The target is ribosome modulation factor from Pseudomonas, a small protein involved in ribosome hibernation.

Target sequence: MNRREYIDPVYYEGRSGRQDHTSKYACPFGYLTRKWSWWTAGWNDMDMELQLEAQEQSAAAAAPDANSFAA

The binder is an antibody Fv, numbered sequentially along each chain.

Starting design: VH: EVQLQQSGAELVRAGSSVKMSCKASGYTFTNHAMNWVKQRPGQGLEWIGYINPRNGVTKYNEKFKGKTTLTVDKSSSTAYMQLRSLTSEDSAVYFCARESSRIDSDAFEYWGQGTTLTVSS VL: DIQMTQTTSSLSASLGDRVTISCRASQDIYDFLNWYQQKPDGTVSLLIYYADKLQSGVPSRFSGSGSGTDYSLTISNLEQEDIATYFCQQDESVHYTFGGGTKLEIK

A model of the two together, with the target as the first chain:
Amino acid sequence: MNRREYIDPVYYEGRSGRQDHTSKYACPFGYLTRKWSWWTAGWNDMDMELQLEAQEQSAAAAAPDANSFAA
Amino acid sequence: EVQLQQSGAELVRAGSSVKMSCKASGYTFTNHAMNWVKQRPGQGLEWIGYINPRNGVTKYNEKFKGKTTLTVDKSSSTAYMQLRSLTSEDSAVYFCARESSRIDSDAFEYWGQGTTLTVSS
Amino acid sequence: DIQMTQTTSSLSASLGDRVTISCRASQDIYDFLNWYQQKPDGTVSLLIYYADKLQSGVPSRFSGSGSGTDYSLTISNLEQEDIATYFCQQDESVHYTFGGGTKLEIK
């Protein structure tokens, strides 16, 4: 049977959990179940996005100030 | 062999509480969610909620919030369901059922034999 | 909530028949549909998961099909042991819901 593309809504619950500072060990779904897998994927994706945003903010804060040069 | 052994039939008075058990064997208890299902006489199946035995987190059908408390004892591989403020509407057979560990399905792979609850006025 | 409807509540058939039991979801459930058998003694077992996958130990005369909102369980070469009530169940949503059941009797 050919399956259509699907993103389980629980994925977005996982993303929201990470955004709201829920531990990944507080997943409400049983280990290695389908819902657990989607929740964990959403949590991990959001975690990576937040880490990348933090790295970008650190890099932007280190950028030279455009007004610092007095020729 | 996976087995879910449920506690025996209960006859209780309206207004009281009851706690029934589901003892699991033949698998790693903390690796699978435990679901509970209600079946009233001559009626279909109704999902009550589940508990993740690893961390104790629960999810309930909204209809059963306030009526039901799900817990586990990891050391004895036993899941429990407590029903409070019993009425005749709570008279039913109650099943525990273990979720699968498949990426493509949360099907209830194994079922207990059921616990019959009769609530008398 | 996703409502699951089995419009046929009771069905009679003869030994050896091919029987088809229908199940309809109130919305697309993306093949996340399971079938359970409840024997007359009350015992419940999984038959089919993910619409068409046969659970280990289940005879090959059971099969599942369908997509979207419409699903079916087919029993070929009906045997006496197939007297049971059959329930569909969706697991697309975390609020799992069951069909009302189809009771199968053999003439």

The site has two main parts. The target's N-terminal stretch presents Arg3, Arg4 and Tyr6 to the light chain. A loop from Tyr25 to Thr33 offers backbone groups and the rings of Pro28 and Phe29, mostly to the heavy chain, then leads into a helix bearing Arg34 and Lys35.

Each variant is built on the best design so far, called the template, and compared with it. All structures and outcomes here come from computation, and none has been checked by experiment.

## Variant 1

Heavy-chain R102Y accompanies light-chain F32Y and S93P. Arg102 makes a backbone hydrogen bond with target Arg34, Phe32 packs against target Tyr6 and Arg34, and Ser93 grazes target Lys35.

Predicted affinity decreases sharply, and the template stays. No reliable pose emerges. The added hydroxyl at light-chain 32 may fit poorly, or proline may distort CDR-L3, but the effects cannot be separated.

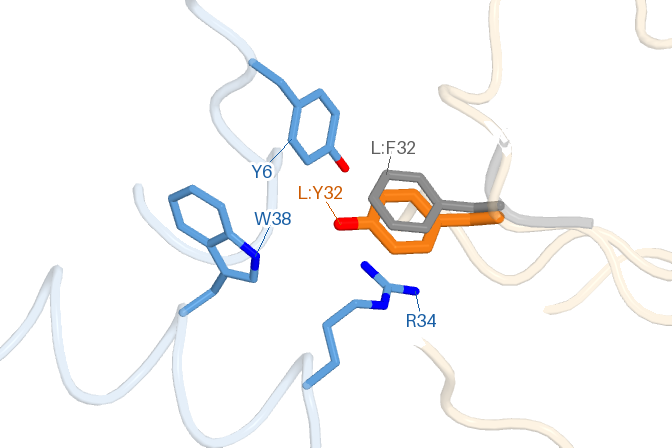
Light-chain F32Y near target Tyr6, Arg34 and Trp38, with the old side chain gray, the new one orange and the target blue. Here and below, any dashes link polar atoms that lie close in one sampled model; only those that persist from model to model count as bonds in the text.

## Variant 2

The replacements are light-chain Y30L and Y50E. Tyr30 lies against target Arg4 and Tyr6, while Tyr50 packs on target Arg3 and hydrogen-bonds to it through the backbone.

This variant ranks worse and is dropped. Its placement is uncertain. Aromatic rings provide flat surfaces for arginine, and a complementary charge may not make up for losing them.

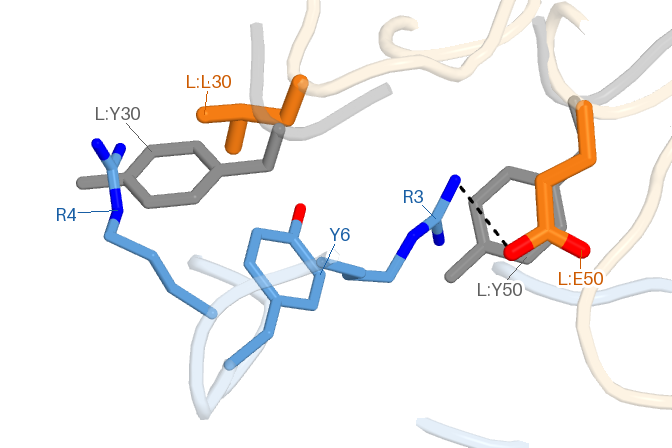
Light-chain Y30L and Y50E beside target Arg3, Arg4 and Tyr6.

## Variant 3

Heavy-chain N52V joins light-chain D31N and E92D. Asn52 hydrogen-bonds to the target backbone at Cys27 and Phe29. Asp31 touches target Met1 and forms a salt bridge with Arg3, and Glu92 hydrogen-bonds to target Tyr6 and, through its backbone, Lys35.

By the model, binding is much less likely, so the template stands. The pose is unresolved. Valine has no side-chain hydrogen bonds to offer, asparagine lacks the charge and aspartate has less reach, and any of these could matter.

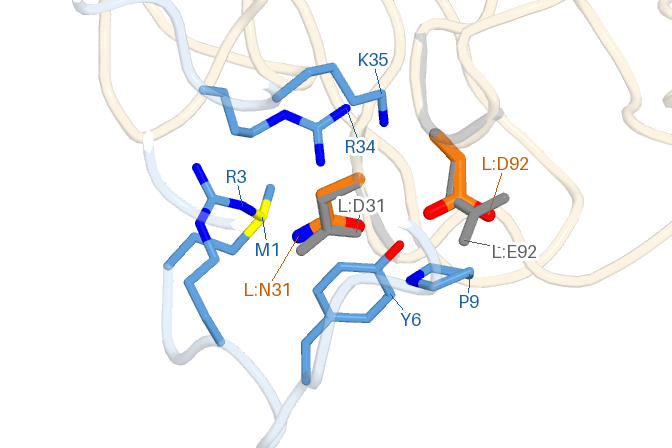
Light-chain E92D and D31N, overlaid on the template's pose, near target Arg3, Tyr6 and Lys35.

## Variant 4

Here heavy-chain S101L comes with light-chain Y30Q and F32E. Ser101 rests on target Leu32, and the two light-chain rings together cover target Arg4, Tyr6 and Arg34.

The variant ranks far worse and is discarded. It has no dependable pose. Exchanging both rings for flexible polar side chains probably removes much of the packing around target Tyr6.

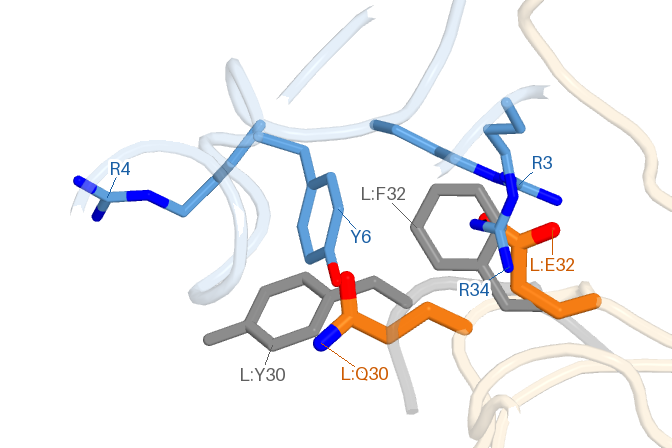
Light-chain F32E and Y30Q with target Arg3, Arg4, Tyr6 and Arg34.

## Variant 5

The heavy chain receives A33D, V57F and R102G. Ala33 brushes target Gly30, Val57 packs on target Pro28, and Arg102 has its backbone bond to target Arg34.

Predicted affinity increases, and this becomes the template. Asp33 packs on target Phe29 and hydrogen-bonds to the Gly30 backbone. Phe57 keeps the Pro28 contact, although heavy-chain Tyr50 loses it. Gly102 bonds to the backbones of both target Leu32 and Arg34, perhaps because glycine lets the loop approach more closely. The credit belongs to the three jointly.

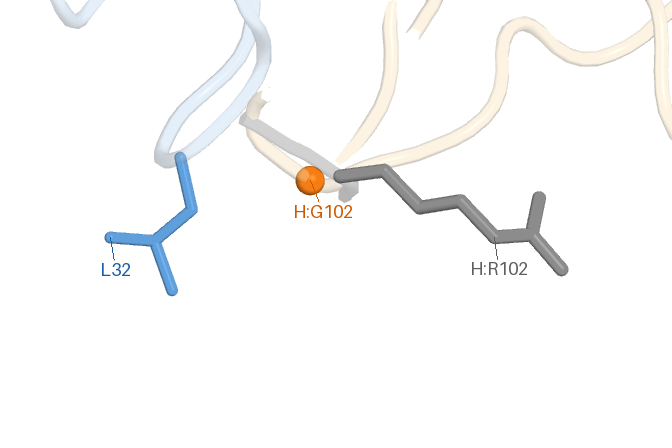
Heavy-chain R102G next to target Leu32.

## Variant 6

Heavy-chain I103L and D106E are paired with light-chain K53I. Ile103 only skims target Arg34 and Ser37, as Lys53 does target Arg3. Asp106 forms a salt bridge and a hydrogen bond with target Arg34.

Predicted affinity is essentially unchanged, and the template is retained. Leu103 and Ile53 remain peripheral. Glu106 gives up the salt bridge but packs on target Arg34 and Lys35 and bonds to their backbones, while heavy-chain Asp33 and Asn52 lose some contacts. Gains and losses may cancel.

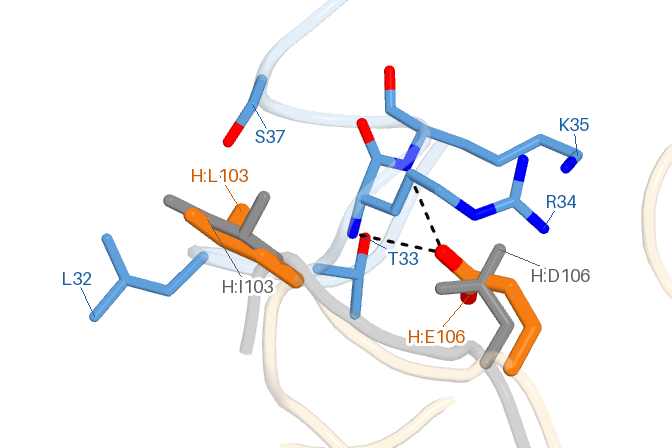
Heavy-chain D106E and I103L near target Leu32, Arg34, Lys35 and Ser37.

## Variant 7

This variant combines heavy-chain N31S and S105K with light-chain D91S. Asn31 lightly touches target Gly30 and Tyr31, and Ser105 is at the edge of target Arg34. Asp91 forms a salt bridge with Arg34 and backbone-mediated bonds with Arg34 and Lys35.

It is far less likely to bind, by the model, and is set aside. No clear pose is found. Removing an acid and adding a lysine beside the same arginine plausibly turns attraction into repulsion.

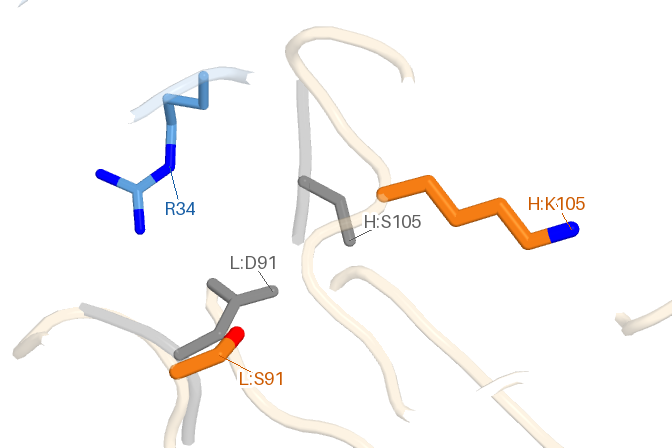
Light-chain D91S and heavy-chain S105K around target Arg34.

## Variant 8

Heavy-chain S101P replaces the serine on target Leu32, and light-chain D28T replaces the acid paired with target Arg4.

A large decrease in predicted affinity leaves the template in place. The model cannot settle on a pose. Threonine cannot keep the salt bridge, and proline may constrain CDR-H3 just ahead of Gly102's backbone bonds.

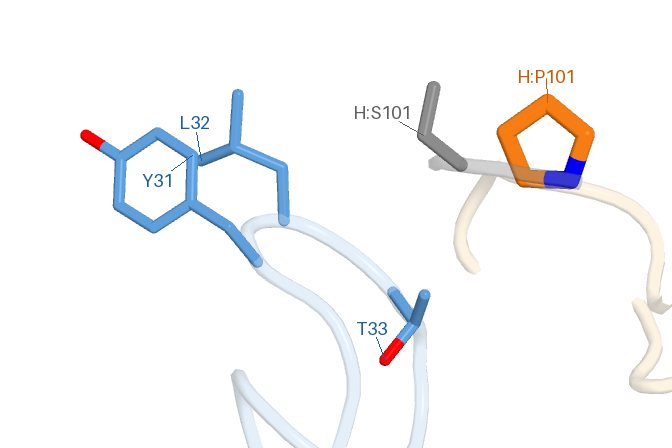
Heavy-chain S101P beside target Tyr31, Leu32 and Thr33.

## Variant 9

Heavy-chain S101V is combined with light-chain E92F. Ser101 contacts target Leu32, while Glu92 packs on and hydrogen-bonds to target Tyr6.

The pair ranks better and is carried forward. Phe92 loses that hydrogen bond but packs on target Tyr6 and Pro9, keeping its backbone bond to Lys35. Val101 makes only glancing contacts. Heavy-chain Tyr50 gains a bond to the target Pro28 backbone, while Asp33 and Asn52 lose some contacts. Ring packing is a likely source of the gain, though it is not isolated.

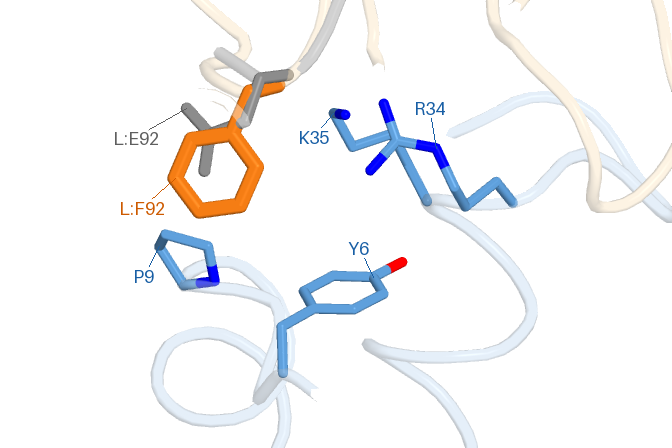
Light-chain E92F with target Tyr6, Pro9, Arg34 and Lys35.

## Variant 10

Heavy-chain N55T comes with light-chain D28G and F92Y. Asn55 bonds to the target Cys27 backbone, Asp28 pairs with target Arg4, and Phe92 sits on target Tyr6 and Pro9.

Predicted affinity falls steeply, so none is kept. Without a trustworthy pose, the lost charge, the lost amide and the added hydroxyl all remain possible causes.

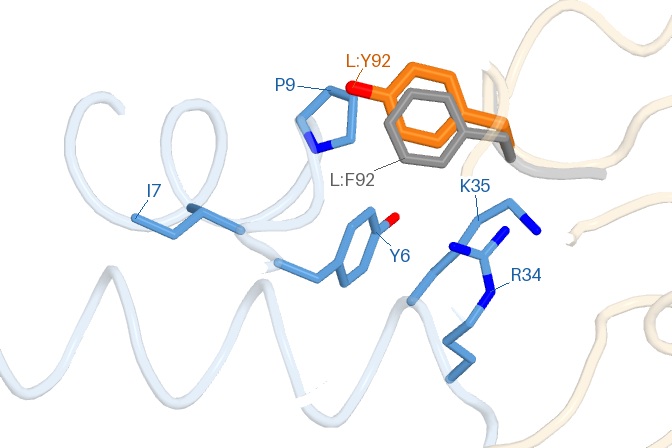
Light-chain F92Y near target Tyr6, Ile7, Pro9 and Lys35.

## Variant 11

The replacements are heavy-chain Y50N, E99T and I103G. Tyr50 bonds to the target Pro28 backbone and packs on Phe29. Glu99 has no stable target contact, and Ile103 is marginal.

Binding is more likely, by the model, making this the new template. Asn50 preserves the hydrogen bond, while Thr99 and Gly103 contribute little directly. Heavy-chain Asp33 and Asn52 regain contacts with target Cys27, Pro28 and Phe29, although Gly102 loses its Arg34 bond. Smaller side chains may let the target loop settle closer.

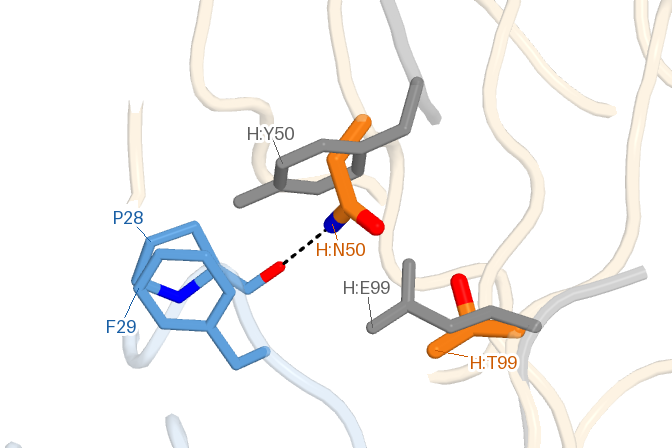
Heavy-chain Y50N and E99T near target Pro28 and Phe29.

## Variant 12

Heavy-chain D33Y and T58G accompany light-chain D28E. Asp33 engages target Phe29 and Gly30, Thr58 grazes target Pro28, and Asp28 pairs with target Arg4.

The combination ranks much worse and is not adopted. Its pose is undetermined. Tyrosine may be too bulky against the target loop. Glutamate preserves the light-chain charge, though its extra length could also matter.

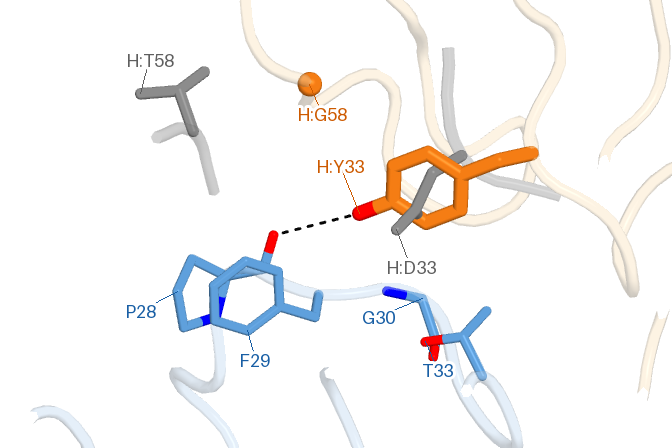
Heavy-chain D33Y and T58G with target Pro28, Phe29, Gly30 and Thr33.

## Variant 13

The heavy chain takes N31D, T58I and D106N. Asn31 now has no persistent contact, Thr58 brushes target Pro28, and Asp106 forms salt bridges with target Arg34 and Lys35.

Predicted affinity increases, and all three enter the template. Asp31 and Ile58 add no direct contacts. Asn106 only packs on target Lys35, while heavy-chain Gly102 recovers its backbone bond to Arg34. These contacts do not readily explain the gain, but the salt bridges appear dispensable here.

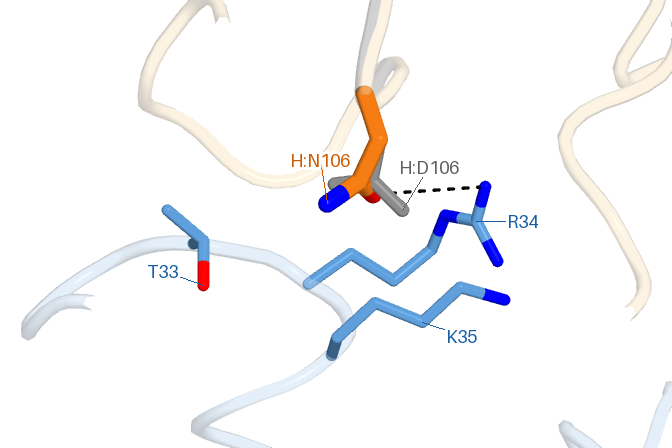
Heavy-chain D106N beside target Thr33, Arg34 and Lys35.

## Variant 14

Heavy-chain V101L and N106W join light-chain S93V. Asn106 packs on target Lys35. Val101 skims target Leu32 and Thr33, and Ser93 skims target Pro9 and Lys35.

This ranks worse, and the template holds. Trp106 reaches target Phe29, Thr33 and Lys35, while Leu101 and Val93 stay marginal. However, heavy-chain Asn50 loses its packing on target Phe29, and light-chain Phe92 and Val94 lose target Ile7 and Val10, respectively. The extra bulk may push neighbours away.

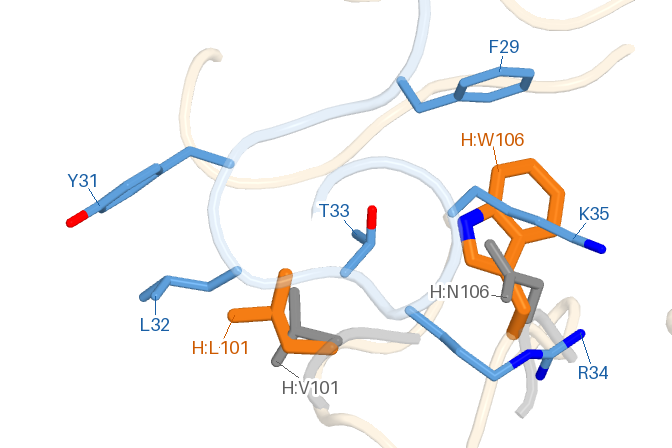
Heavy-chain N106W and V101L near target Phe29, Leu32, Thr33 and Lys35.

## Variant 15

The light chain receives D31N, F32Y and D52N. Both aspartates form salt bridges with target Arg3, and Phe32 packs on target Tyr6 and Arg34.

By the model, the variant is much less likely to bind, and it is dropped. No convincing pose results. Target Arg3 loses both charged partners, a plausible cause alongside the hydroxyl at light-chain 32.

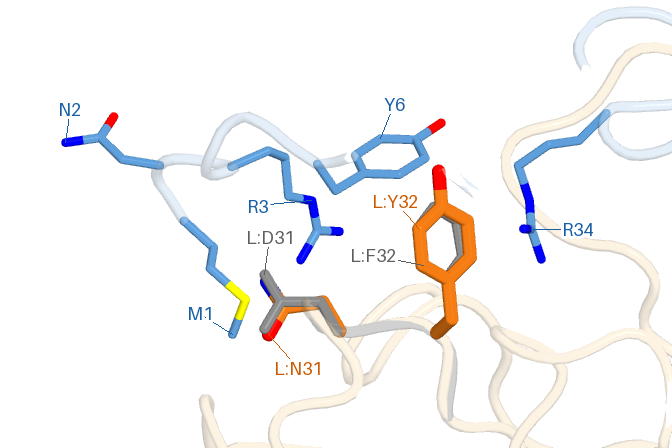
Light-chain F32Y and D31N, overlaid on the template's pose, with target Arg3, Tyr6 and Arg34.

## Variant 16

Heavy-chain D33N is paired with light-chain F32Y. Asp33 packs on target Phe29 and bonds to the Gly30 backbone, and Phe32 contacts target Tyr6 and Arg34.

Predicted affinity decreases greatly, so the template remains. The pose shifts: Asn33 bonds to the target Pro28 backbone, Tyr32 moves onto target Lys35, and heavy-chain Asn50 and Asn52 lose loop contacts. Every variant carrying F32Y fares badly, suggesting that the hydroxyl is unwelcome, though it never appears alone.

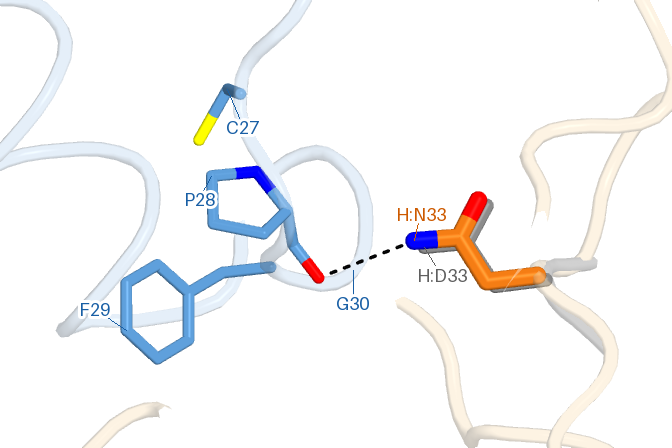
Heavy-chain D33N near target Cys27, Pro28, Phe29 and Gly30, with the template superposed on the variant's pose.

## Variant 17

Heavy-chain F57Y comes with light-chain D31N and F92L. Phe57 covers target Ala26 and Pro28, Asp31 pairs with target Arg3, and Phe92 spans target Tyr6, Ile7 and Pro9.

The variant ranks far worse and is not kept. Tyr57 preserves its packing, but Asn31 loses the salt bridge, and light-chain Tyr50 also loses its bond to Arg3. Leu92 no longer reaches target Ile7 or Pro9. A looser hold on the target's N-terminal stretch probably explains the decline.

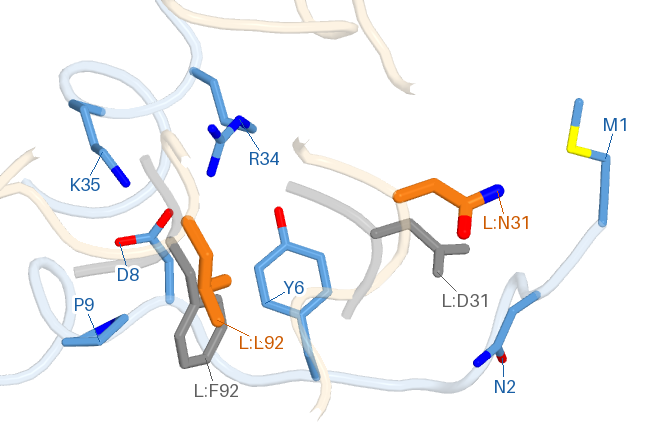
Light-chain F92L and D31N near target Met1, Asn2, Tyr6, Pro9 and Lys35.

## What the predictions favor

The best design is variant 13, which ranks far better than the start and has a confidently predicted interface. It carries heavy-chain N31D, A33D, Y50N, V57F, T58I, E99T, S101V, R102G, I103G and D106N, plus light-chain E92F.

Final design: VH: EVQLQQSGAELVRAGSSVKMSCKASGYTFTDHDMNWVKQRPGQGLEWIGNINPRNGFIKYNEKFKGKTTLTVDKSSSTAYMQLRSLTSEDSAVYFCARTSVGGDSNAFEYWGQGTTLTVSS VL: DIQMTQTTSSLSASLGDRVTISCRASQDIYDFLNWYQQKPDGTVSLLIYYADKLQSGVPSRFSGSGSGTDYSLTISNLEQEDIATYFCQQDFSVHYTFGGGTKLEIK

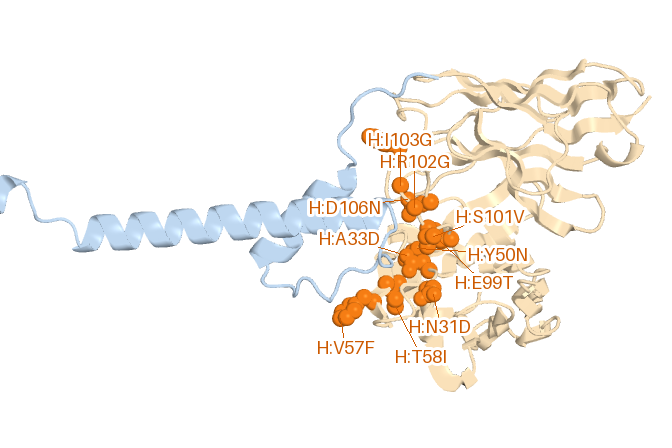
The whole final complex, with the target pale blue, the binder pale orange and side chains that differ from the start as orange spheres.

Because replacements come in groups, the preferences at single positions are inferences. On the light chain, the predictions favor acids facing the target's arginines: Asp31 and Asp52 for Arg3, Asp28 for Arg4 and Asp91 for Arg34. They also favor aromatic rings, with light-chain Tyr50 on target Arg3, Tyr30 and Phe32 around target Tyr6, and Phe92 extending to target Ile7 and Pro9.

On the heavy chain, they favor compact polar side chains that bond to the target loop's backbone, namely Asp33, Asn50, Asn52 and Asn55. Phe57 covers target Pro28, and Lys59 pairs with target Glu13. Gly102 allows backbone pairing with target Leu32 and Arg34, and a modest, neutral Asn106 suffices against target Lys35.

The changes to avoid, by the model, are neutralizing the light-chain acids, removing the light-chain rings, adding a hydroxyl at light-chain 32 or 92, and placing very bulky residues at heavy-chain 33 or 106.